Nanobody variants against the plastid ATP synthase epsilon chain

The surface that this nanobody covers is made of two helical stretches and the short loop that joins them, with hydrophobic side chains lying among charged and polar ones. It belongs to the plastid ATP synthase epsilon chain of Prototheca wickerhamii. All structures and binding changes described here are computational predictions, not experimental observations.

The target sequence, which may be one domain of the protein: MILKILIMIPDGIFWNNKAEEIILPTNTGQIGILKNHAPLITALDIGVILIRTDKKWVPFIIMGGFALIKQNKITILVNGAESAGTLKLVQSEAAFQEATNKLENAKSKKQYVDALFLFKCAKARYQAAKQLVS

The starting nanobody, of 119 residues: QLQLVETGGGLVKPGGSLRLSCVVSGFTFGVLAMAWVRQAPGKELEWVSSINLIHGLRYYEDSVKGRFTISTDNAKNTLYLQMSSLKPEDTAVYYCARQRVRTRELDYWGQGTQVTVSS

Predicted starting complex, target first:
Amino acid sequence: MILKILIMIPDGIFWNNKAEEIILPTNTGQIGILKNHAPLITALDIGVILIRTDKKWVPFIIMGGFALIKQNKITILVNGAESAGTLKLVQSEAAFQEATNKLENAKSKKQYVDALFLFKCAKARYQAAKQLVS
Amino acid sequence: QLQLVETGGGLVKPGGSLRLSCVVSGFTFGVLAMAWVRQAPGKELEWVSSINLIHGLRYYEDSVKGRFTISTDNAKNTLYLQMSSLKPEDTAVYYCARQRVRTRELDYWGQGTQVTVSS
């Protein structure tokens, strides 16, 4: 039995395919969805989606949104998404360190909110890059 | 401005325990790691313990491992150092500091709290 996964961004369909399993980044942590999962609506954080297809984990970076799980269909509505295939581990680690530095240097609520967004994105990209080399 | 205030110091006999507190106030959003540092009379500053708040890992100087525990209470913006099996060598002024994650630099400091271990 195969999951049907639809990832949508404002521009349209980002990814639409079958999978064996998906791991979602929720506000309370990672959750894994297998076939025959009970219906669920959950908010998604900025983070990494891991999709297992053909026994391989494929990472995608998402910019927050929602997931609807029902009848082995998973609809993911997110503000943005990225494939991880071109990420380089060294460059991703350096970007994460720089984003960490900017967050530590924030001196206003606006600077903090902007820096936190960039930090979460850079952390997700670094985590995805690490997944690709494993 | 980030402000750090240590409390909980005092006089204690060898073998005793104390818990130090560091209340963090002001612009706390960028605090991703914290450290405890001490200075004994006439001695240089000595790093004691650190905690990385991104992944929760805790680090200790060898002479305090097993006796001291660093922790945080996020709801109270407070860093703790639980000290047990105290020795006269632990007598010092104890400071909390904000630690930069990448460089390990300590760039904001409290005023310190005196711990005296004496029979």

Residues are numbered sequentially along each chain, without an antibody numbering scheme. Every substitution is in one of the binder's three complementarity-determining loops, CDR1 to CDR3. Each variant is made from the best design so far and compared with it, and only improvements are carried forward.

1. F27D replaces a CDR1 phenylalanine that rests on the target's loop at Ala106, Lys107 and Ser108. The prediction classes it as affinity-reducing. The variant has no reliable modelled pose, but a short, charged aspartate probably cannot cover the loop as a broad ring does.

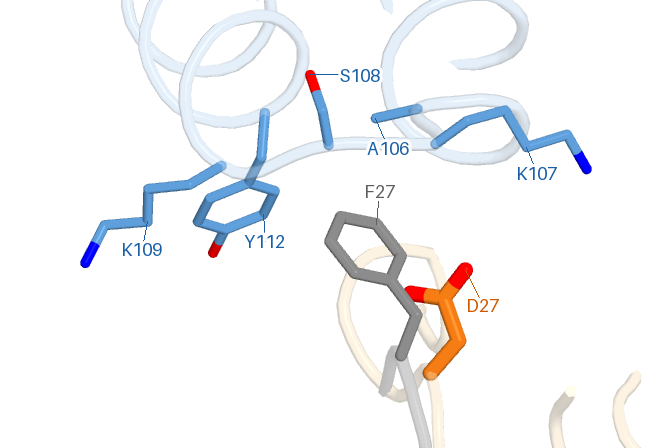
F27D, with the old side chain in gray, the new one in orange, and target residues Ala106 to Lys109 and Tyr112 in blue. The close-ups each come from a single predicted structure, whose polar contacts are dashed; the description keeps to bonds found in a majority of the models.

2. G30R puts arginine in place of a CDR1 glycine that only grazes the target's Leu103 and Glu104. In the modelled complex, this is an affinity-reducing change. Where the arginine would lie is uncertain. There may be too little room for it, or CDR1 may need the backbone freedom of glycine.

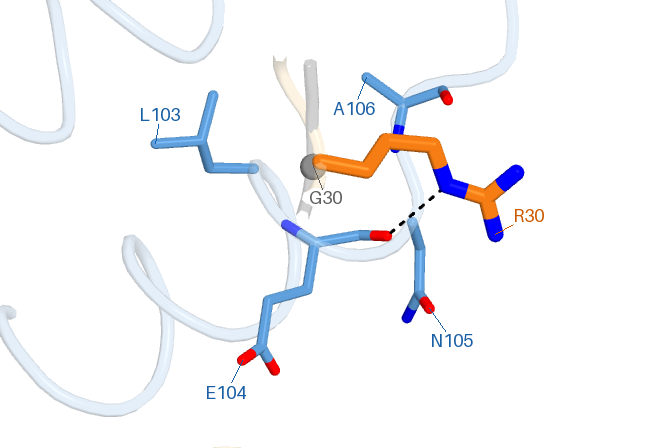
G30R, with target residues Leu103, Glu104, Asn105 and Ala106.

3. L32F+R98K alters Leu32 in CDR1, which lies against the target's Leu103 and Glu104, and Arg98 in CDR3, which just reaches that same glutamate. The pair is predicted to weaken binding. No dependable structure emerges. The rigid phenyl ring could crowd the target helix, although the exchange of arginine for lysine could also be responsible.

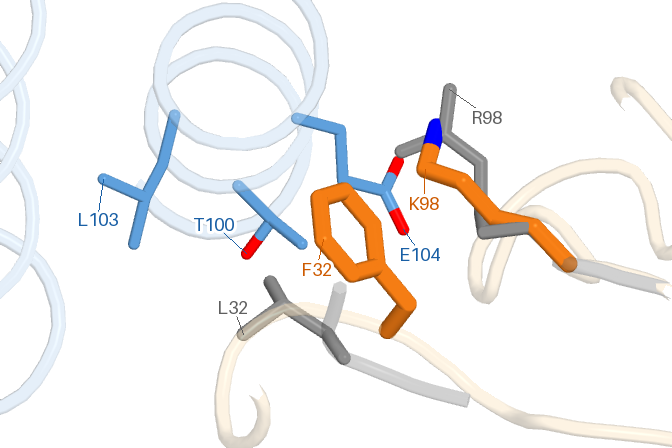
L32F+R98K laid onto the earlier design's pose, with target residues Thr100, Leu103 and Glu104.

4. V101S changes a CDR3 valine that contacts the target's Thr100 and Glu104 and makes a backbone hydrogen bond to the latter. Predicted affinity falls relative to the best design so far. The new contacts cannot be assigned. Serine offers the same backbone groups, so the loss probably starts with the missing nonpolar bulk of valine.

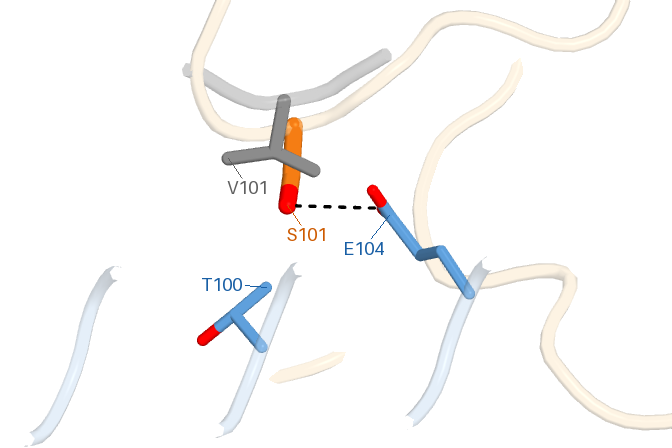
V101S, with target residues Thr100 and Glu104.

5. F27Y+L32H changes two CDR1 residues: Phe27, on the target loop from Ala106 to Ser108, and Leu32, on the target's Leu103 and Glu104. The calculation places it below the best design so far, without settling on a pose. Both substitutions add polar groups that may be costly to bury, and their effects cannot be separated.

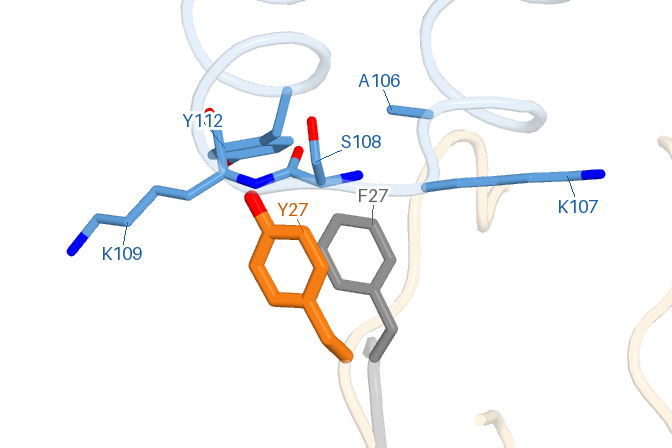
F27Y laid onto the earlier design's pose, with target residues Ala106 to Lys109 and Tyr112.

6. F29I swaps the CDR1 ring that leans on the target's Tyr112 for a branched aliphatic side chain. It is computed to be roughly affinity-neutral and is not kept. The isoleucine makes no lasting contact, and the binder shifts: its Phe27 leaves the target loop for Tyr112, while its Thr28 gains hydrogen bonding to that tyrosine, partly through backbone. These new interactions may offset the lost ones.

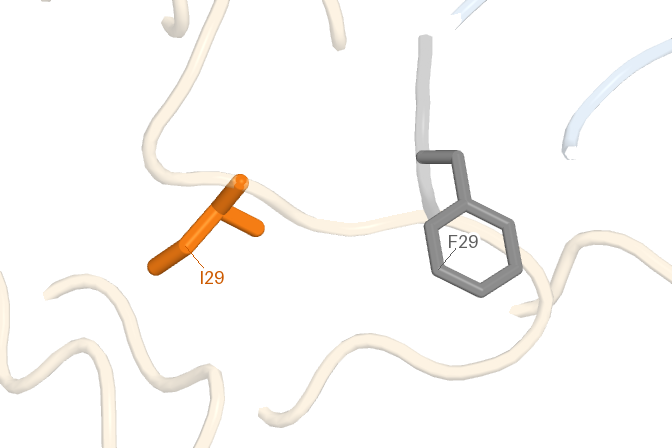
F29I, with the old binder laid onto the new pose and no target residue near enough to be drawn.

7. G30D+I54T replaces Gly30 in CDR1, which skims the target's Leu103 and Glu104, and Ile54 in CDR2, which sits against the target's Phe119. For the complex, this is expected to be an affinity-reducing change. The geometry is unresolved. Aspartate might be repelled by Glu104 or, like arginine, fit poorly in the place of glycine, but the threonine may contribute too.

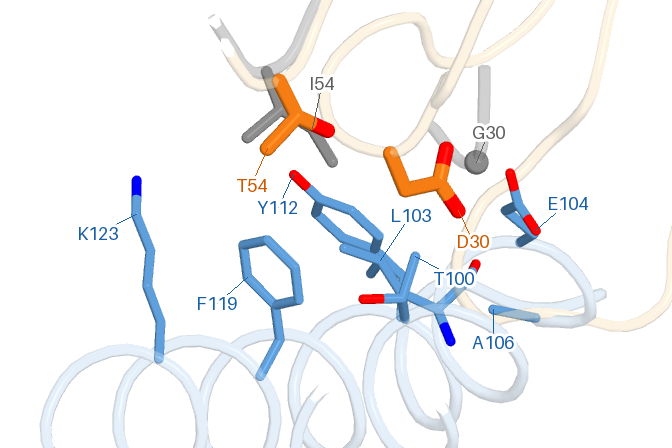
G30D+I54T laid onto the earlier design's pose, with target residues including Leu103, Glu104, Phe119 and Lys123.

8. L32M exchanges the CDR1 leucine on the target's Leu103 and Glu104 for a flexible, unbranched side chain of similar size. The prediction is weaker binding, with no trustworthy placement of the binder. Since methionine is also hydrophobic, the result suggests that the branched shape of leucine matters here as well as its nonpolar character.

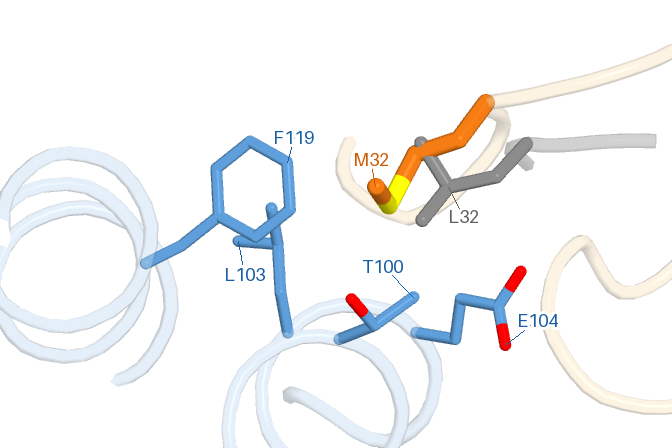
L32M, with target residues Thr100, Leu103, Glu104 and Phe119.

9. I54D puts a negative charge in CDR2, where isoleucine touches the target's Phe119. Computed affinity rises, and this variant becomes the best design so far. Asp54 keeps the contact with Phe119 and adds a salt bridge to the target's Lys123, which likely explains the gain. Residues four apart lie on the same face of a helix, so one side chain can reach both.

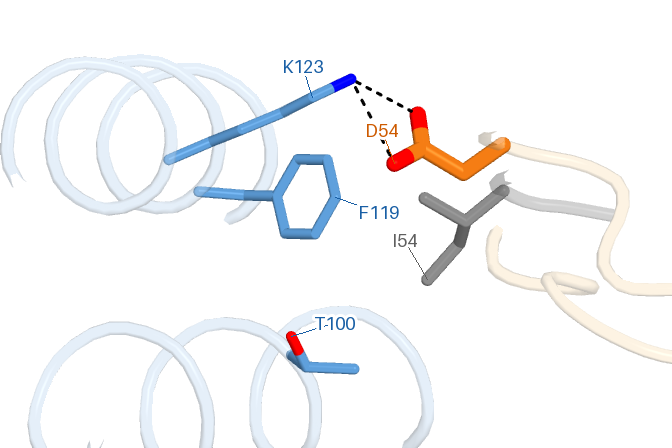
I54D, with target residues Thr100, Phe119 and Lys123.

10. R100Y+R102T removes two CDR3 arginines. Arg100 lies against the target's Glu104, forms a salt bridge with it and hydrogen-bonds to Asn101 and Asn105, while Arg102 touches the target's Gln97. The prediction puts the pair far below the best design so far and yields no credible pose. Losing the polar network of Arg100 is a plausible cause, though neither substitution is tested alone.

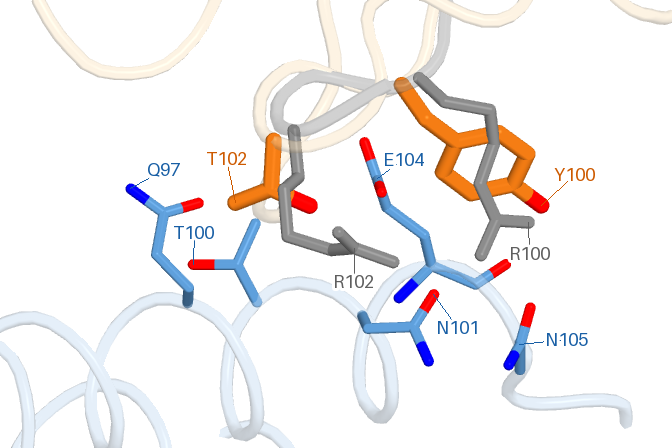
R100Y+R102T laid onto the earlier design's pose, with target residues Gln97, Thr100, Asn101, Glu104 and Asn105.

11. F29Y+T103S adds a hydroxyl to the binder's Phe29, which now contacts the target's Lys109 and Tyr112, and trims Thr103 in CDR3, which has no stable target contact. The pair is classed as affinity-enhancing in the prediction, and both substitutions are carried forward. Tyr29 touches the same residues as before and Ser103 gains no partner, so the contacts do not explain the improvement.

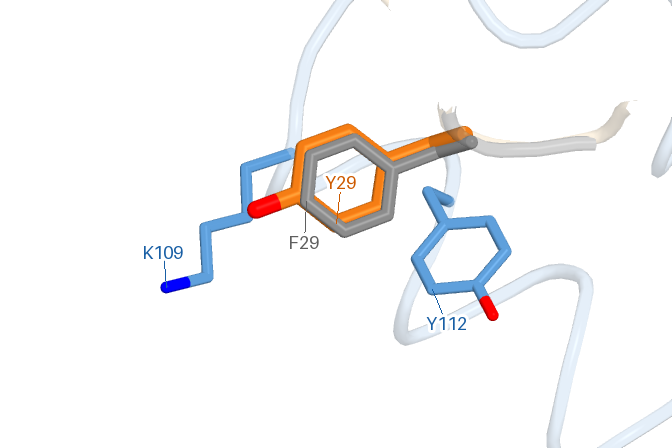
F29Y, with target residues Lys109 and Tyr112.

12. L32T shortens the CDR1 leucine, which in the current design reaches the target's Phe119 as well as Leu103 and Glu104. In the modelled complex, this is a strongly affinity-reducing change. The threonine cannot be located with confidence. Being smaller and more polar, it probably fails to fill the space that suits leucine.

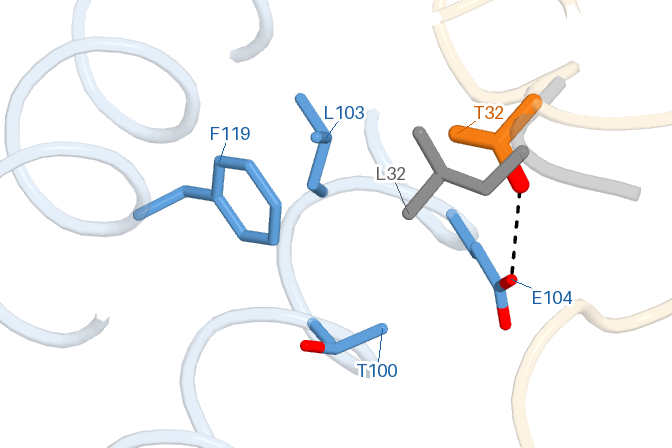
L32T, with target residues Thr100, Leu103, Glu104 and Phe119.

13. Y29F+D54V alters the binder's Tyr29, on the target's Lys109 and Tyr112, and its Asp54, which touches the target's Phe119 and pairs with Lys123. Binding is predicted to weaken greatly. Phe29 retains only Tyr112, and Val54 retains Phe119 without the salt bridge. Elsewhere, the binder's Leu32 loses Phe119, while its Val101 gains contact with the target's Glu104. The missing charge pair probably matters, but the hydroxyl is removed at the same time.

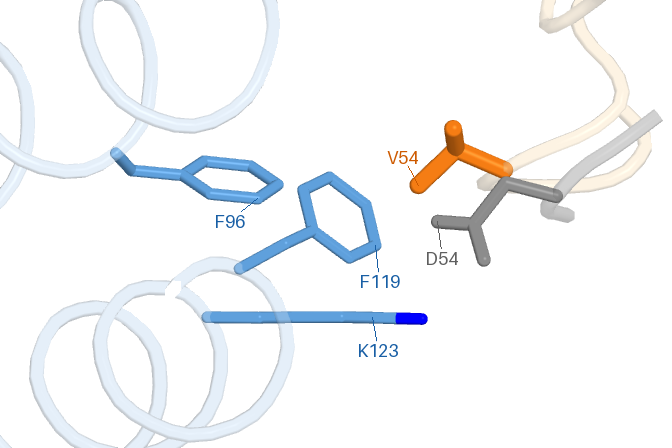
D54V, with target residues Phe96, Phe119 and Lys123.

14. F27Q+L32K replaces the binder's Phe27, on the target loop from Ala106 to Ser108, and its Leu32, on the target's Leu103, Glu104 and Phe119. Expected affinity drops sharply against the best design so far, and no clear binding arrangement is found. Lysine could in principle pair with Glu104, but giving up both hydrophobic side chains seems to outweigh any such benefit.

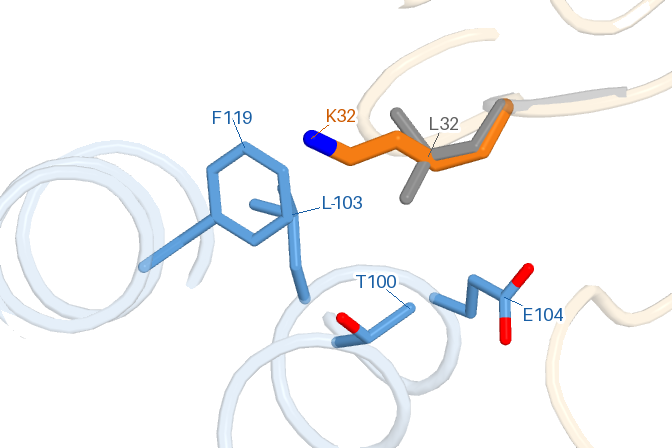
L32K laid onto the earlier design's pose, with target residues Thr100, Leu103, Glu104 and Phe119.

15. R102Y changes a CDR3 arginine that at this stage both touches and hydrogen-bonds to the target's Gln97. The calculation ranks it above the best design so far, and it is kept. Tyr102 gives up the hydrogen bond but lies across both Gln97 and the target's Thr100. A flat ring may cover this part of the helix better than a flexible, charged chain.

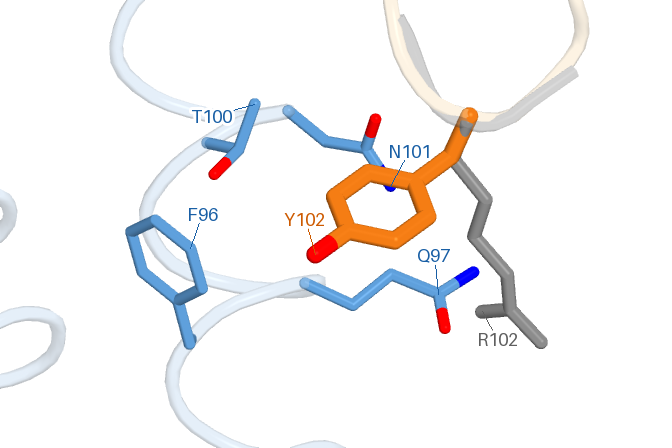
R102Y, with target residues Phe96, Gln97, Thr100 and Asn101.

16. D54S+R98S places serines in CDR2 and CDR3. Asp54 contacts the target's Phe119 and Lys123, forming a salt bridge with the lysine, and Arg98 now hydrogen-bonds to the backbone of the target's Glu104. The predicted class is strongly affinity-reducing. The pose is uncertain, but short, neutral serine is unlikely to reproduce either polar interaction. How much each loss contributes is unknown.

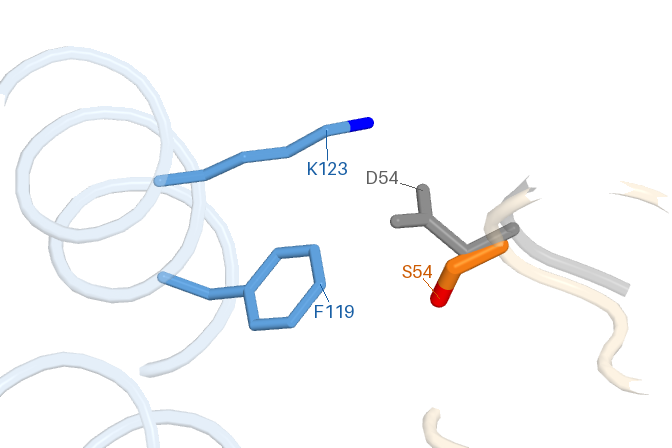
D54S laid onto the earlier design's pose, with target residues Phe119 and Lys123.

17. Y29L replaces the CDR1 tyrosine that rests on the target's Lys109 and Tyr112. For the complex, this is computed to be a strongly affinity-reducing change. The binder shifts, and leucine only brushes Tyr112. Both aliphatic residues tried here move the pose, suggesting that a ring helps to hold it. The neutral prediction for isoleucine came in an earlier design, where new contacts may have compensated.

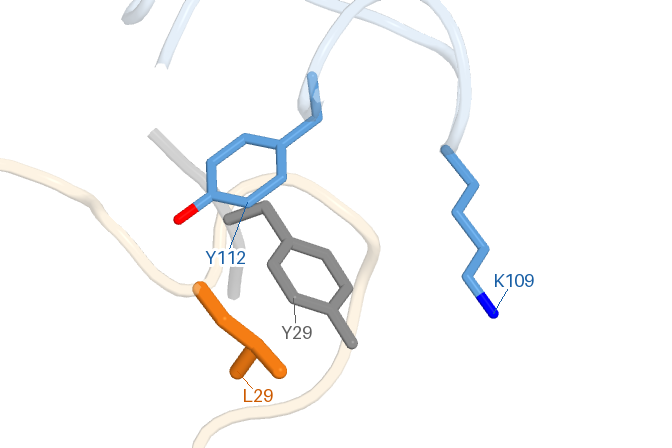
Y29L, with target residues Lys109 and Tyr112.

The best design overall is variant 15, which carries F29Y+I54D+R102Y+T103S. It is predicted to bind far better than the starting nanobody, and confidence in its modelled interface is moderate.

Its sequence: QLQLVETGGGLVKPGGSLRLSCVVSGFTYGVLAMAWVRQAPGKELEWVSSINLDHGLRYYEDSVKGRFTISTDNAKNTLYLQMSSLKPEDTAVYYCARQRVYSRELDYWGQGTQVTVSS

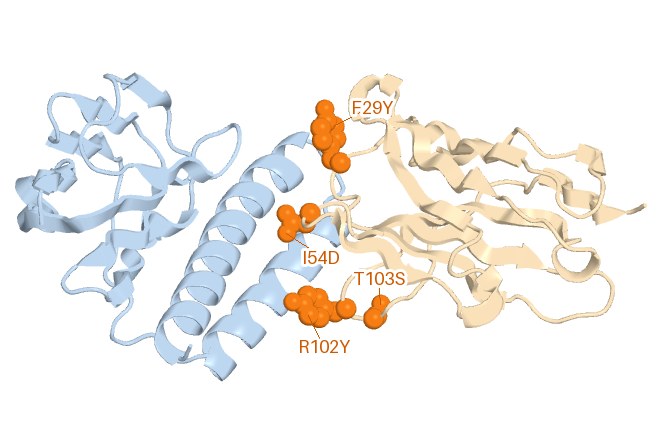
The whole final complex, with the target in pale blue, the binder in pale orange and the side chains that differ from the start as orange spheres.

In CDR1, the predictions favor aromatic and hydrophobic side chains: phenylalanine at 27 over the target loop, tyrosine at 29 against the target's Lys109 and Tyr112, and leucine at 32 against its Leu103, Glu104 and Phe119. The preference for tyrosine over phenylalanine at 29 rests on paired substitutions, and the binder's Ser103 has no demonstrated role. In CDR2, they favor aspartate at 54, which meets both Phe119 and Lys123 of the target.

In CDR3, the favored arrangement surrounds the target's Glu104 with a salt bridge from Arg100, a backbone hydrogen bond from Val101 and a hydrogen bond from Arg98, although these arginines are changed only in pairs with other positions. Tyrosine at 102 extends the coverage along the target helix. The predictions argue against replacing the binder's Gly30 with a charged residue, putting small polar side chains at 27 or 101, removing the ring at 29 or the charge at 54, and exchanging Leu32, even for a residue as similar as methionine.